A nanobody against archaeal ribosomal protein L30e

The nanobody covers a patch of the archaeal 50S ribosomal protein L30e made of a charged helix, the exposed strand beside it and the end of the chain. All structures and outcomes here are computed, not measured, with each effect judged by comparing modelled interfaces.

Target: MVDISRALRTAAKTGSVQFGYKETSDAVSDEEAEAVILARNMPDKHREGVLEAADEHRVPIVEFPGTNVELGPALGEPFSVSAAAILDPGESDILEAAKRSA

Starting nanobody: QVQLVESGGGSVQAGGSLRLSCAASGSTSSINIMGWFRQAPGKEREGVAALLRRPGTTYYANSVKGRFTVSLDNAKNTVYLQMNSLKPEDTALYYCAAIVDLLYRAGNENYYNYWGQGTQVTVSA

Predicted complex (target, then binder):
Amino acid sequence: MVDISRALRTAAKTGSVQFGYKETSDAVSDEEAEAVILARNMPDKHREGVLEAADEHRVPIVEFPGTNVELGPALGEPFSVSAAAILDPGESDILEAAKRSA
Amino acid sequence: QVQLVESGGGSVQAGGSLRLSCAASGSTSSINIMGWFRQAPGKEREGVAALLRRPGTTYYANSVKGRFTVSLDNAKNTVYLQMNSLKPEDTALYYCAAIVDLLYRAGNENYYNYWGQGTQVTVSA
Repeated sequence: MVDISRALRTAAKTGSVQFGYKETSDAVSDEEAEAVILARNMPDKHREGVLEAADEHRVPIVEFPGTNVELGPALGEPFSVSAAAILDPGESDILEAAKRSA
Repeated sequence: QVQLVESGGGSVQAGGSLRLSCAASGSTSSINIMGWFRQAPGKEREGVAALLRRPGTTYYANSVKGRFTVSLDNAKNTVYLQMNSLKPEDTALYYCAAIVDLLYRAGNENYYNYWGQGTQVTVSA
């Protein structure tokens, strides 16, 4: 839904977001991440690692309904992003937006 | 909106194999993750395995890694759990579950929106 992209942009503007697979993985392991955002085309091996780390550290995952070339701009960045960590959602309702069915 | 029906449970000797099936019906295009949970007598329900429909990524509990394989037949909207090298401690009621939200933790039952009725697996020593 379009609402998830808007929520991501708000988190990037009003909160704190880290970009990149390594940065996301580190933020989860350091227990700094409140949520992780994954693009649909993230390589399986990296995704499996994030799933395991996020479950171990009780961090929820949001599946972005687009590819890395779409996730970057949704976060307000001109570059591709395969994974991102939400450290502080700020004014964003990203977790509520991600709970929508269909 | 989504119905899940498990089958394939039964009794086997330790070291044996079983394949569980979970057929999904209803609004199945909305399903993002299909997973398997189990509950042994007197224990809390625990996550066993899960599969993200896109791109097909899998998650396994440490206790079943290397022994269990989750897979999906998209044409039949059916997820399978192949359980090999079964042990008595795998004895439990096994549930199929689905997440339709974009938010999840694959091993945490509270994120799963729809549940089957369960199928019993009994592994004798």

Numbering runs sequentially along each chain, without an antibody scheme. The binder's CDR2 lies on the target helix from Asp44 to Asp55. In CDR3, Leu102 and Tyr104 make backbone hydrogen bonds to the target strand at Glu63 and Ile61, respectively. Each variant is built on the best design so far, called the template, and compared with it.

N32F, in CDR1, is predicted to stabilize the complex. Asn32 has no consistent partner, whereas the phenylalanine rests against target Glu63, probably covering the nonpolar part of that side chain. Phe32 joins the template.

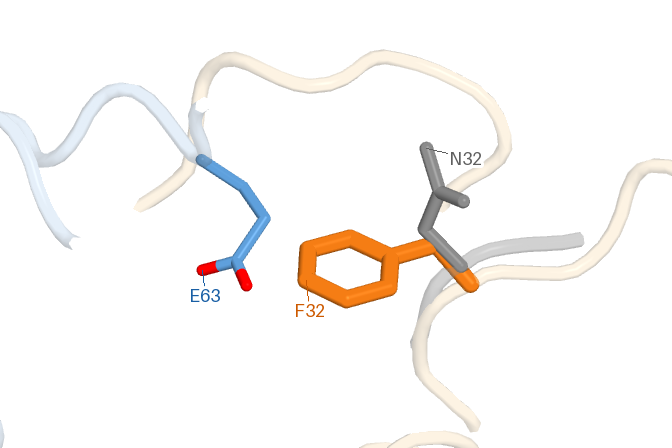
N32F beside target Glu63, with the old side chain in gray, the new one in orange and target residues in blue. Here and below, any dashes link polar atoms that lie close in one sampled model; a bond that most other predictions lack is treated as absent in the text.

L102G/R105T, in CDR3, is predicted to destabilize the complex greatly. Glycine keeps the backbone bond to target Glu63 but gives up leucine's contacts with Ile4, Pro65 and Ala98. Threonine still meets target Pro60 but loses arginine's salt bridge to Asp55. Either loss could contribute.

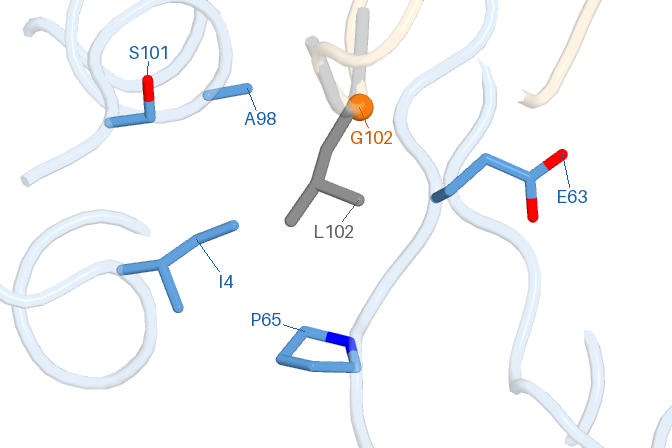
L102G with target Ile4, Glu63, Pro65 and Ala98.

For F32Y/V100I/L102M, the prediction is a large destabilization. Tyr32 still touches target Glu63 and also reaches Arg100, which the binder's Ile100 only grazes. Met102 preserves leucine's backbone bonds but leans on target Ala98 instead of Ile4, Glu63 and Pro65. These modest shifts do not readily explain so large an effect.

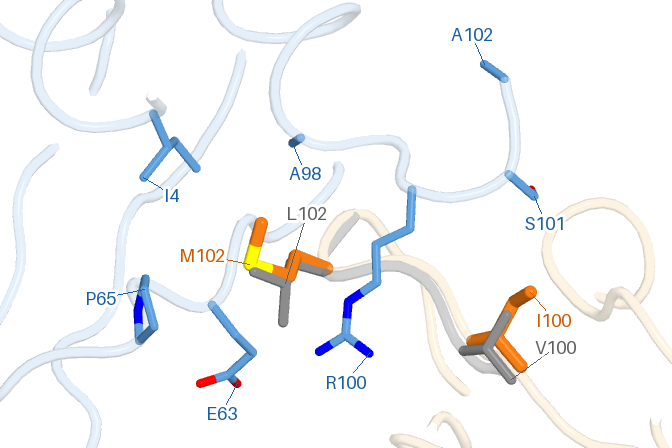
L102M and V100I near target Ile4, Glu63, Ala98 and Arg100.

P55Y, in CDR2, is predicted to destabilize the complex. Proline lies against target Asp44 and Arg47; tyrosine spans Arg40 and Arg47 and hydrogen-bonds to Glu63 and the Arg40 backbone. Elsewhere, the binder's Arg105 loses its salt bridge and Thr57 its bond to target Asp44, so the new contacts may come at a price in this template.

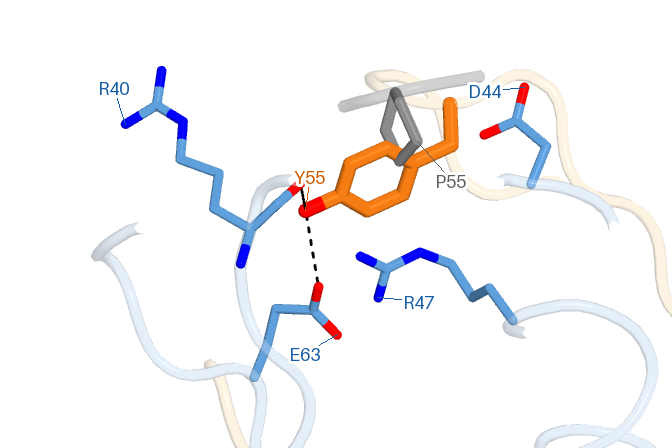
P55Y among target Arg40, Asp44, Arg47 and Glu63.

Destabilization is also predicted for P55S/T58P/D101A. Serine only brushes target Asp44 and Arg47, Pro58 settles against target Glu48, and Ala101 keeps aspartate's contact with target Lys99. Looser cover of the helix is one possible cause, though no change is tested separately.

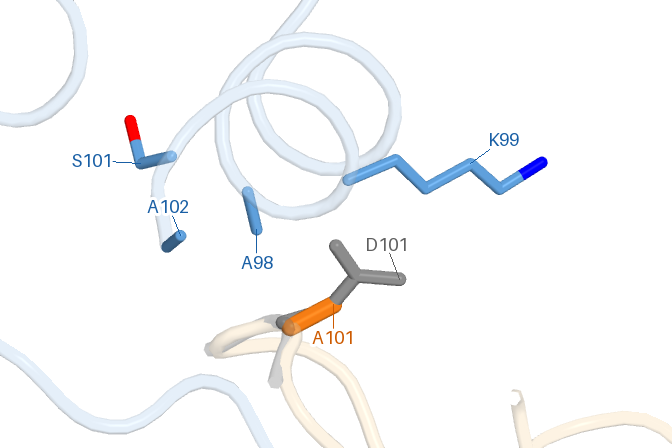
D101A near target Ala98 and Lys99.

L103V, in CDR3, is predicted to destabilize the complex strongly. Valine retains leucine's contacts with target Ala98 and Lys99 and adds Val62, but the neighboring Leu102 loses target Ile4 and Pro65. A side chain branched next to the backbone may shift the loop unfavorably in this template.

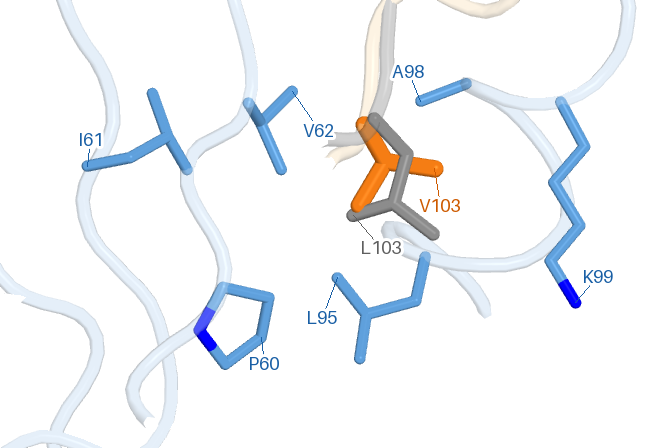
L103V with target Val62, Ala98 and Lys99.

With D101P/L102G/N108D, the complex is predicted to be far less stable. The model cannot place the binder reliably, so new contacts are unknown. Proline restricts the backbone near target Lys99 and glycine removes leucine's nonpolar surface, both plausible costs. The replaced Asn108 only skims target Asp55.

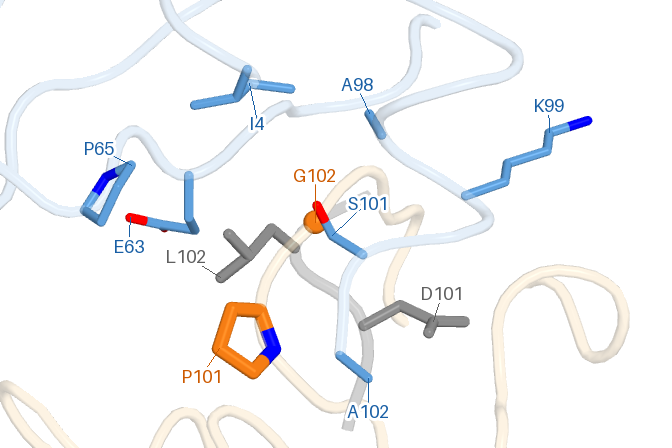
L102G and D101P with target Ile4, Glu63, Pro65 and Lys99.

L103P/Y104N/Y111F is predicted to destabilize the complex severely, leaving the binding mode uncertain. In the template, these positions meet target Ala98 and Lys99, Leu51 and Ile61, and Pro60, respectively. Proline may distort the segment that pairs with the strand, and asparagine offers little of tyrosine's nonpolar surface.

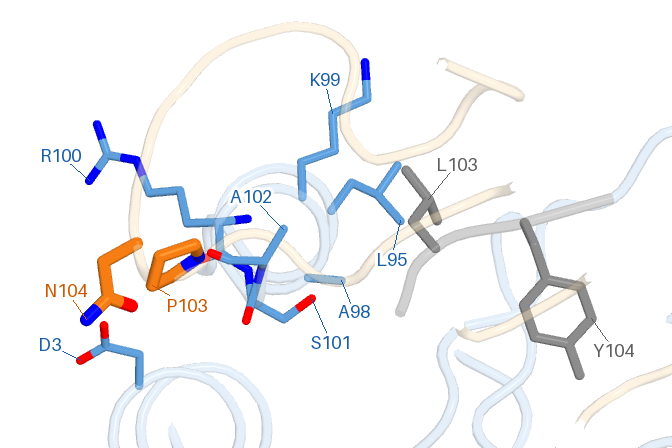
Y104N and L103P, overlaid on the template's pose, near target Leu95, Ala98 and Lys99.

R105Y alone brings a large predicted destabilization, with no dependable placement of the binder. Arginine bonds to target Asp55 while running along Arg58, Val59 and Pro60. A broad, rigid ring may not fit where that flexible chain does.

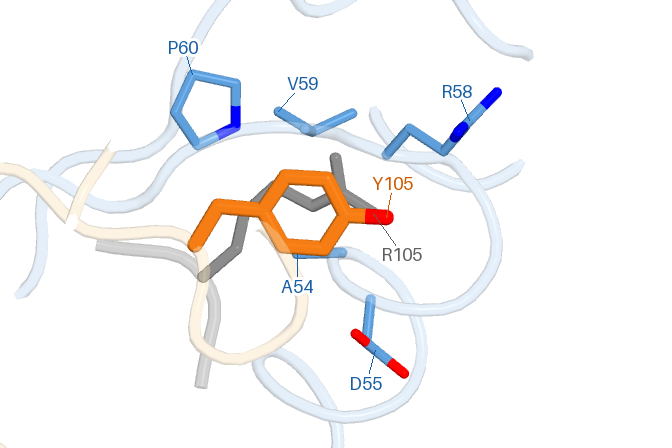
R105Y beside target Asp55, Arg58, Val59 and Pro60.

R105N/N108D is predicted to leave stability about the same, and the template stays. Asn105 replaces the salt bridge with hydrogen bonds to the backbone of target Ala54 and Val59, and removes a positive charge near target Arg58. Asp108 finds no lasting partner. The salt bridge thus appears replaceable.

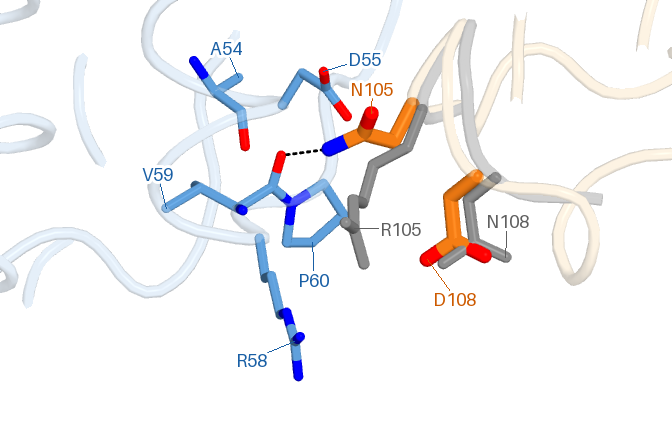
R105N and N108D with target Ala54, Asp55, Arg58 and Val59.

T57Y/L103V/Y104V is predicted to destabilize the complex sharply, and its contacts cannot be trusted. It puts a large ring where Thr57 fits against the target helix and shortens the CDR3 side chains that meet target Lys99, Leu51 and Ile61. Crowding and lost packing are both possible.

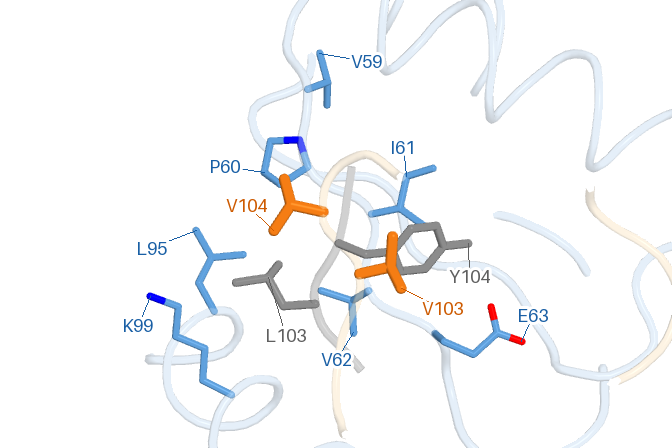
Y104V and L103V, superimposed on the template's pose, with target Ile61, Val62, Glu63 and Lys99.

A large destabilization is predicted for R54W/L103I/Y104H, again without a credible arrangement of the chains. Tryptophan removes a like charge near target Arg40 but adds bulk, isoleucine reshapes the side chain beside target Ala98, and histidine is smaller and more polar than the tyrosine on target Leu51. Their effects cannot be separated.

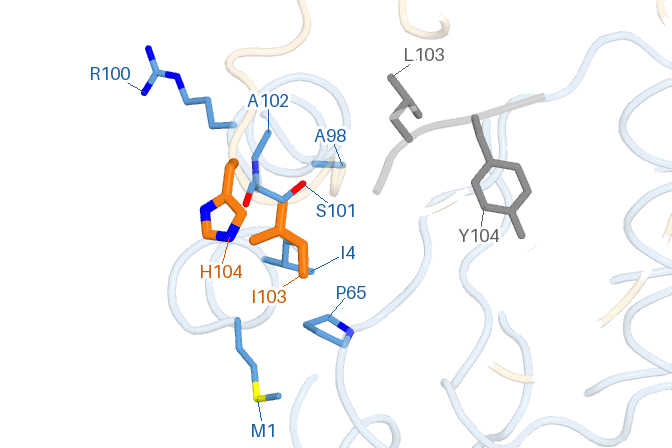
Y104H and L103I, laid onto the template's pose, near target Ile4, Pro65, Ala98 and Arg100.

P55Y/R105V/A106I is predicted to stabilize the complex. Tyr55 lies against target Arg40 and Arg47. Val105 trades the salt bridge for packing against target Asp55 while keeping Pro60. Ile106 reaches Asp55, which alanine did not, and the backbone of the binder's Gly107 bonds to it too. Since P55Y alone is unfavorable, the benefit seems to depend on the CDR3 changes, perhaps through closer cover of the helix end. All three enter the template.

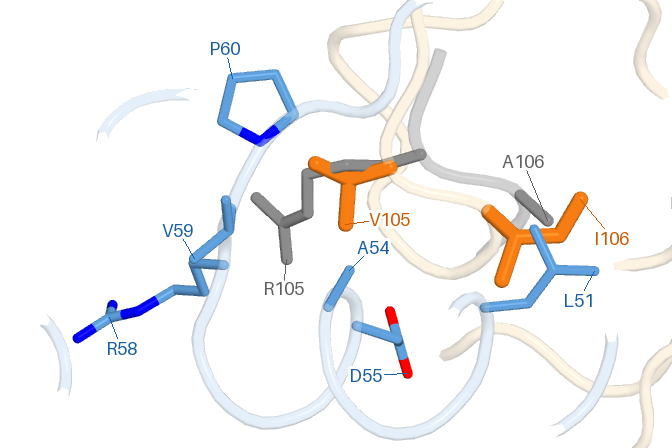
R105V and A106I with target Asp55, Arg58 and Pro60.

F32T/L102I/Y104F is predicted to make the complex much less stable. Threonine hardly reaches target Glu63, Ile102 shifts its side chain toward target Val62 and Ala98, and Phe104 lacks the hydroxyl that bonds to Glu63 in this template. The backbone pairing survives, which points to the side chains around Glu63 as the likely loss.

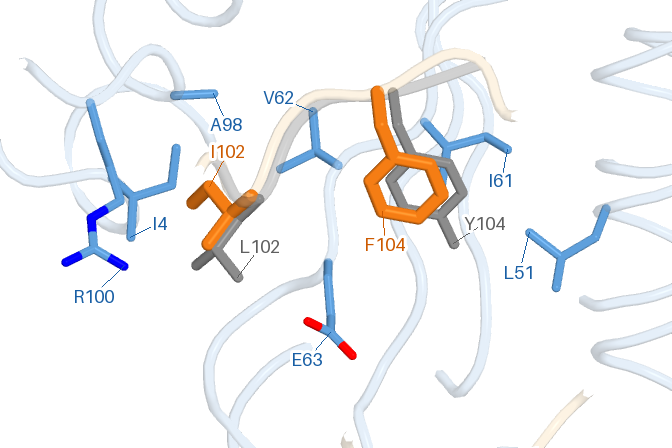
L102I and Y104F with target Leu51, Ile61, Val62 and Glu63.

Predicted stability is essentially unchanged by Y55F/D101L, which is not carried forward. Phenylalanine meets target Arg40 and Arg47 as tyrosine does, suggesting that the hydroxyl is dispensable here. The contact at binder position 101 moves from target Ala102 to Lys99.

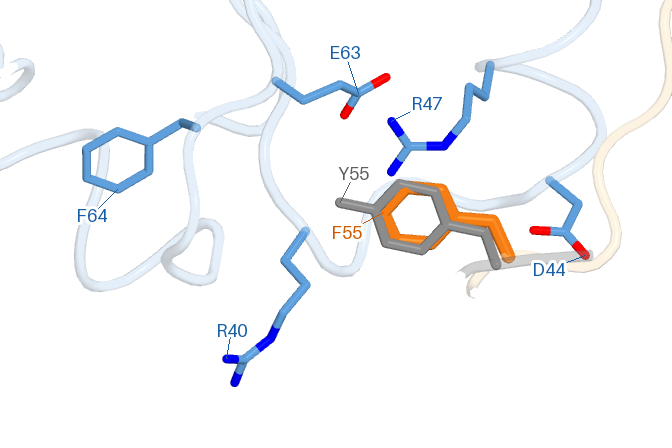
Y55F near target Arg40 and Arg47.

L103V/N108D is predicted to stabilize the complex, and both changes are kept. Where leucine now touches only target Lys99, valine also meets Val62 and Ala98, and the binder's Leu102 regains its backbone bond to Ala98. Asp108, like asparagine, only grazes target Asp55. Valine's reversal may reflect a template in which Leu102 has already left target Ile4 and Pro65, although a contribution from Asp108 cannot be excluded.

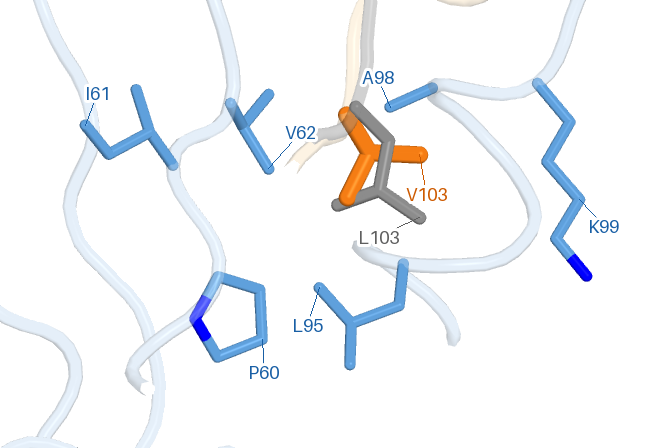
L103V with target Val62, Ala98 and Lys99.

This variant is the best overall. It carries N32F/P55Y/L103V/R105V/A106I/N108D and is predicted to form a far more stable complex than the starting nanobody, with a confidently modelled interface.

Final nanobody: QVQLVESGGGSVQAGGSLRLSCAASGSTSSIFIMGWFRQAPGKEREGVAALLRRYGTTYYANSVKGRFTVSLDNAKNTVYLQMNSLKPEDTALYYCAAIVDLVYVIGDENYYNYWGQGTQVTVSA

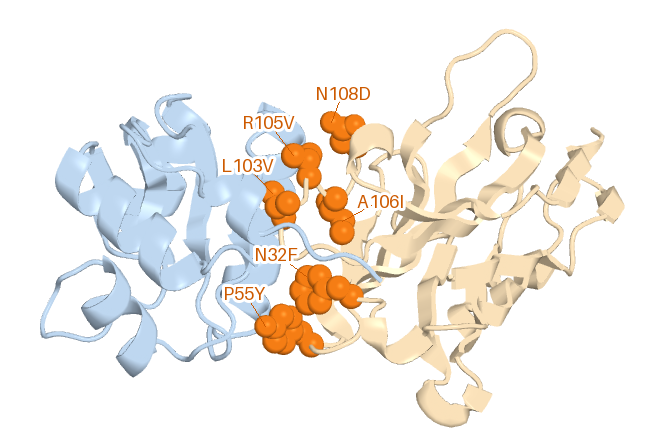
The final complex, with the target in pale blue, the binder in pale orange and the side chains that differ from the start as orange spheres.

The predictions favor a binder whose CDR3 backbone pairs with target Ile61 and Glu63, with leucine at 102 and tyrosine at 104. Every variant replacing either fares much worse, though always alongside other changes. Phenylalanine at binder position 32 adds cover over target Glu63. Around target Asp55 and Pro60, the favored combination is a compact Val105 and a nonpolar Ile106, accompanied by an aromatic ring at binder position 55 against target Arg40 and Arg47. In that setting, and together with Asp108, Val103 suits the surface formed by target Val62, Ala98 and Lys99. The binder's Tyr59 bond to target Asp55 and Lys65 salt bridge to target Glu52 are present at both start and finish, but untested.

The predictions argue against tyrosine at 105 and, less directly, against glycine or proline in the strand-pairing segment. They also discourage judging a change apart from its context, since P55Y and L103V are each unfavorable alone in an earlier template yet belong to the best design.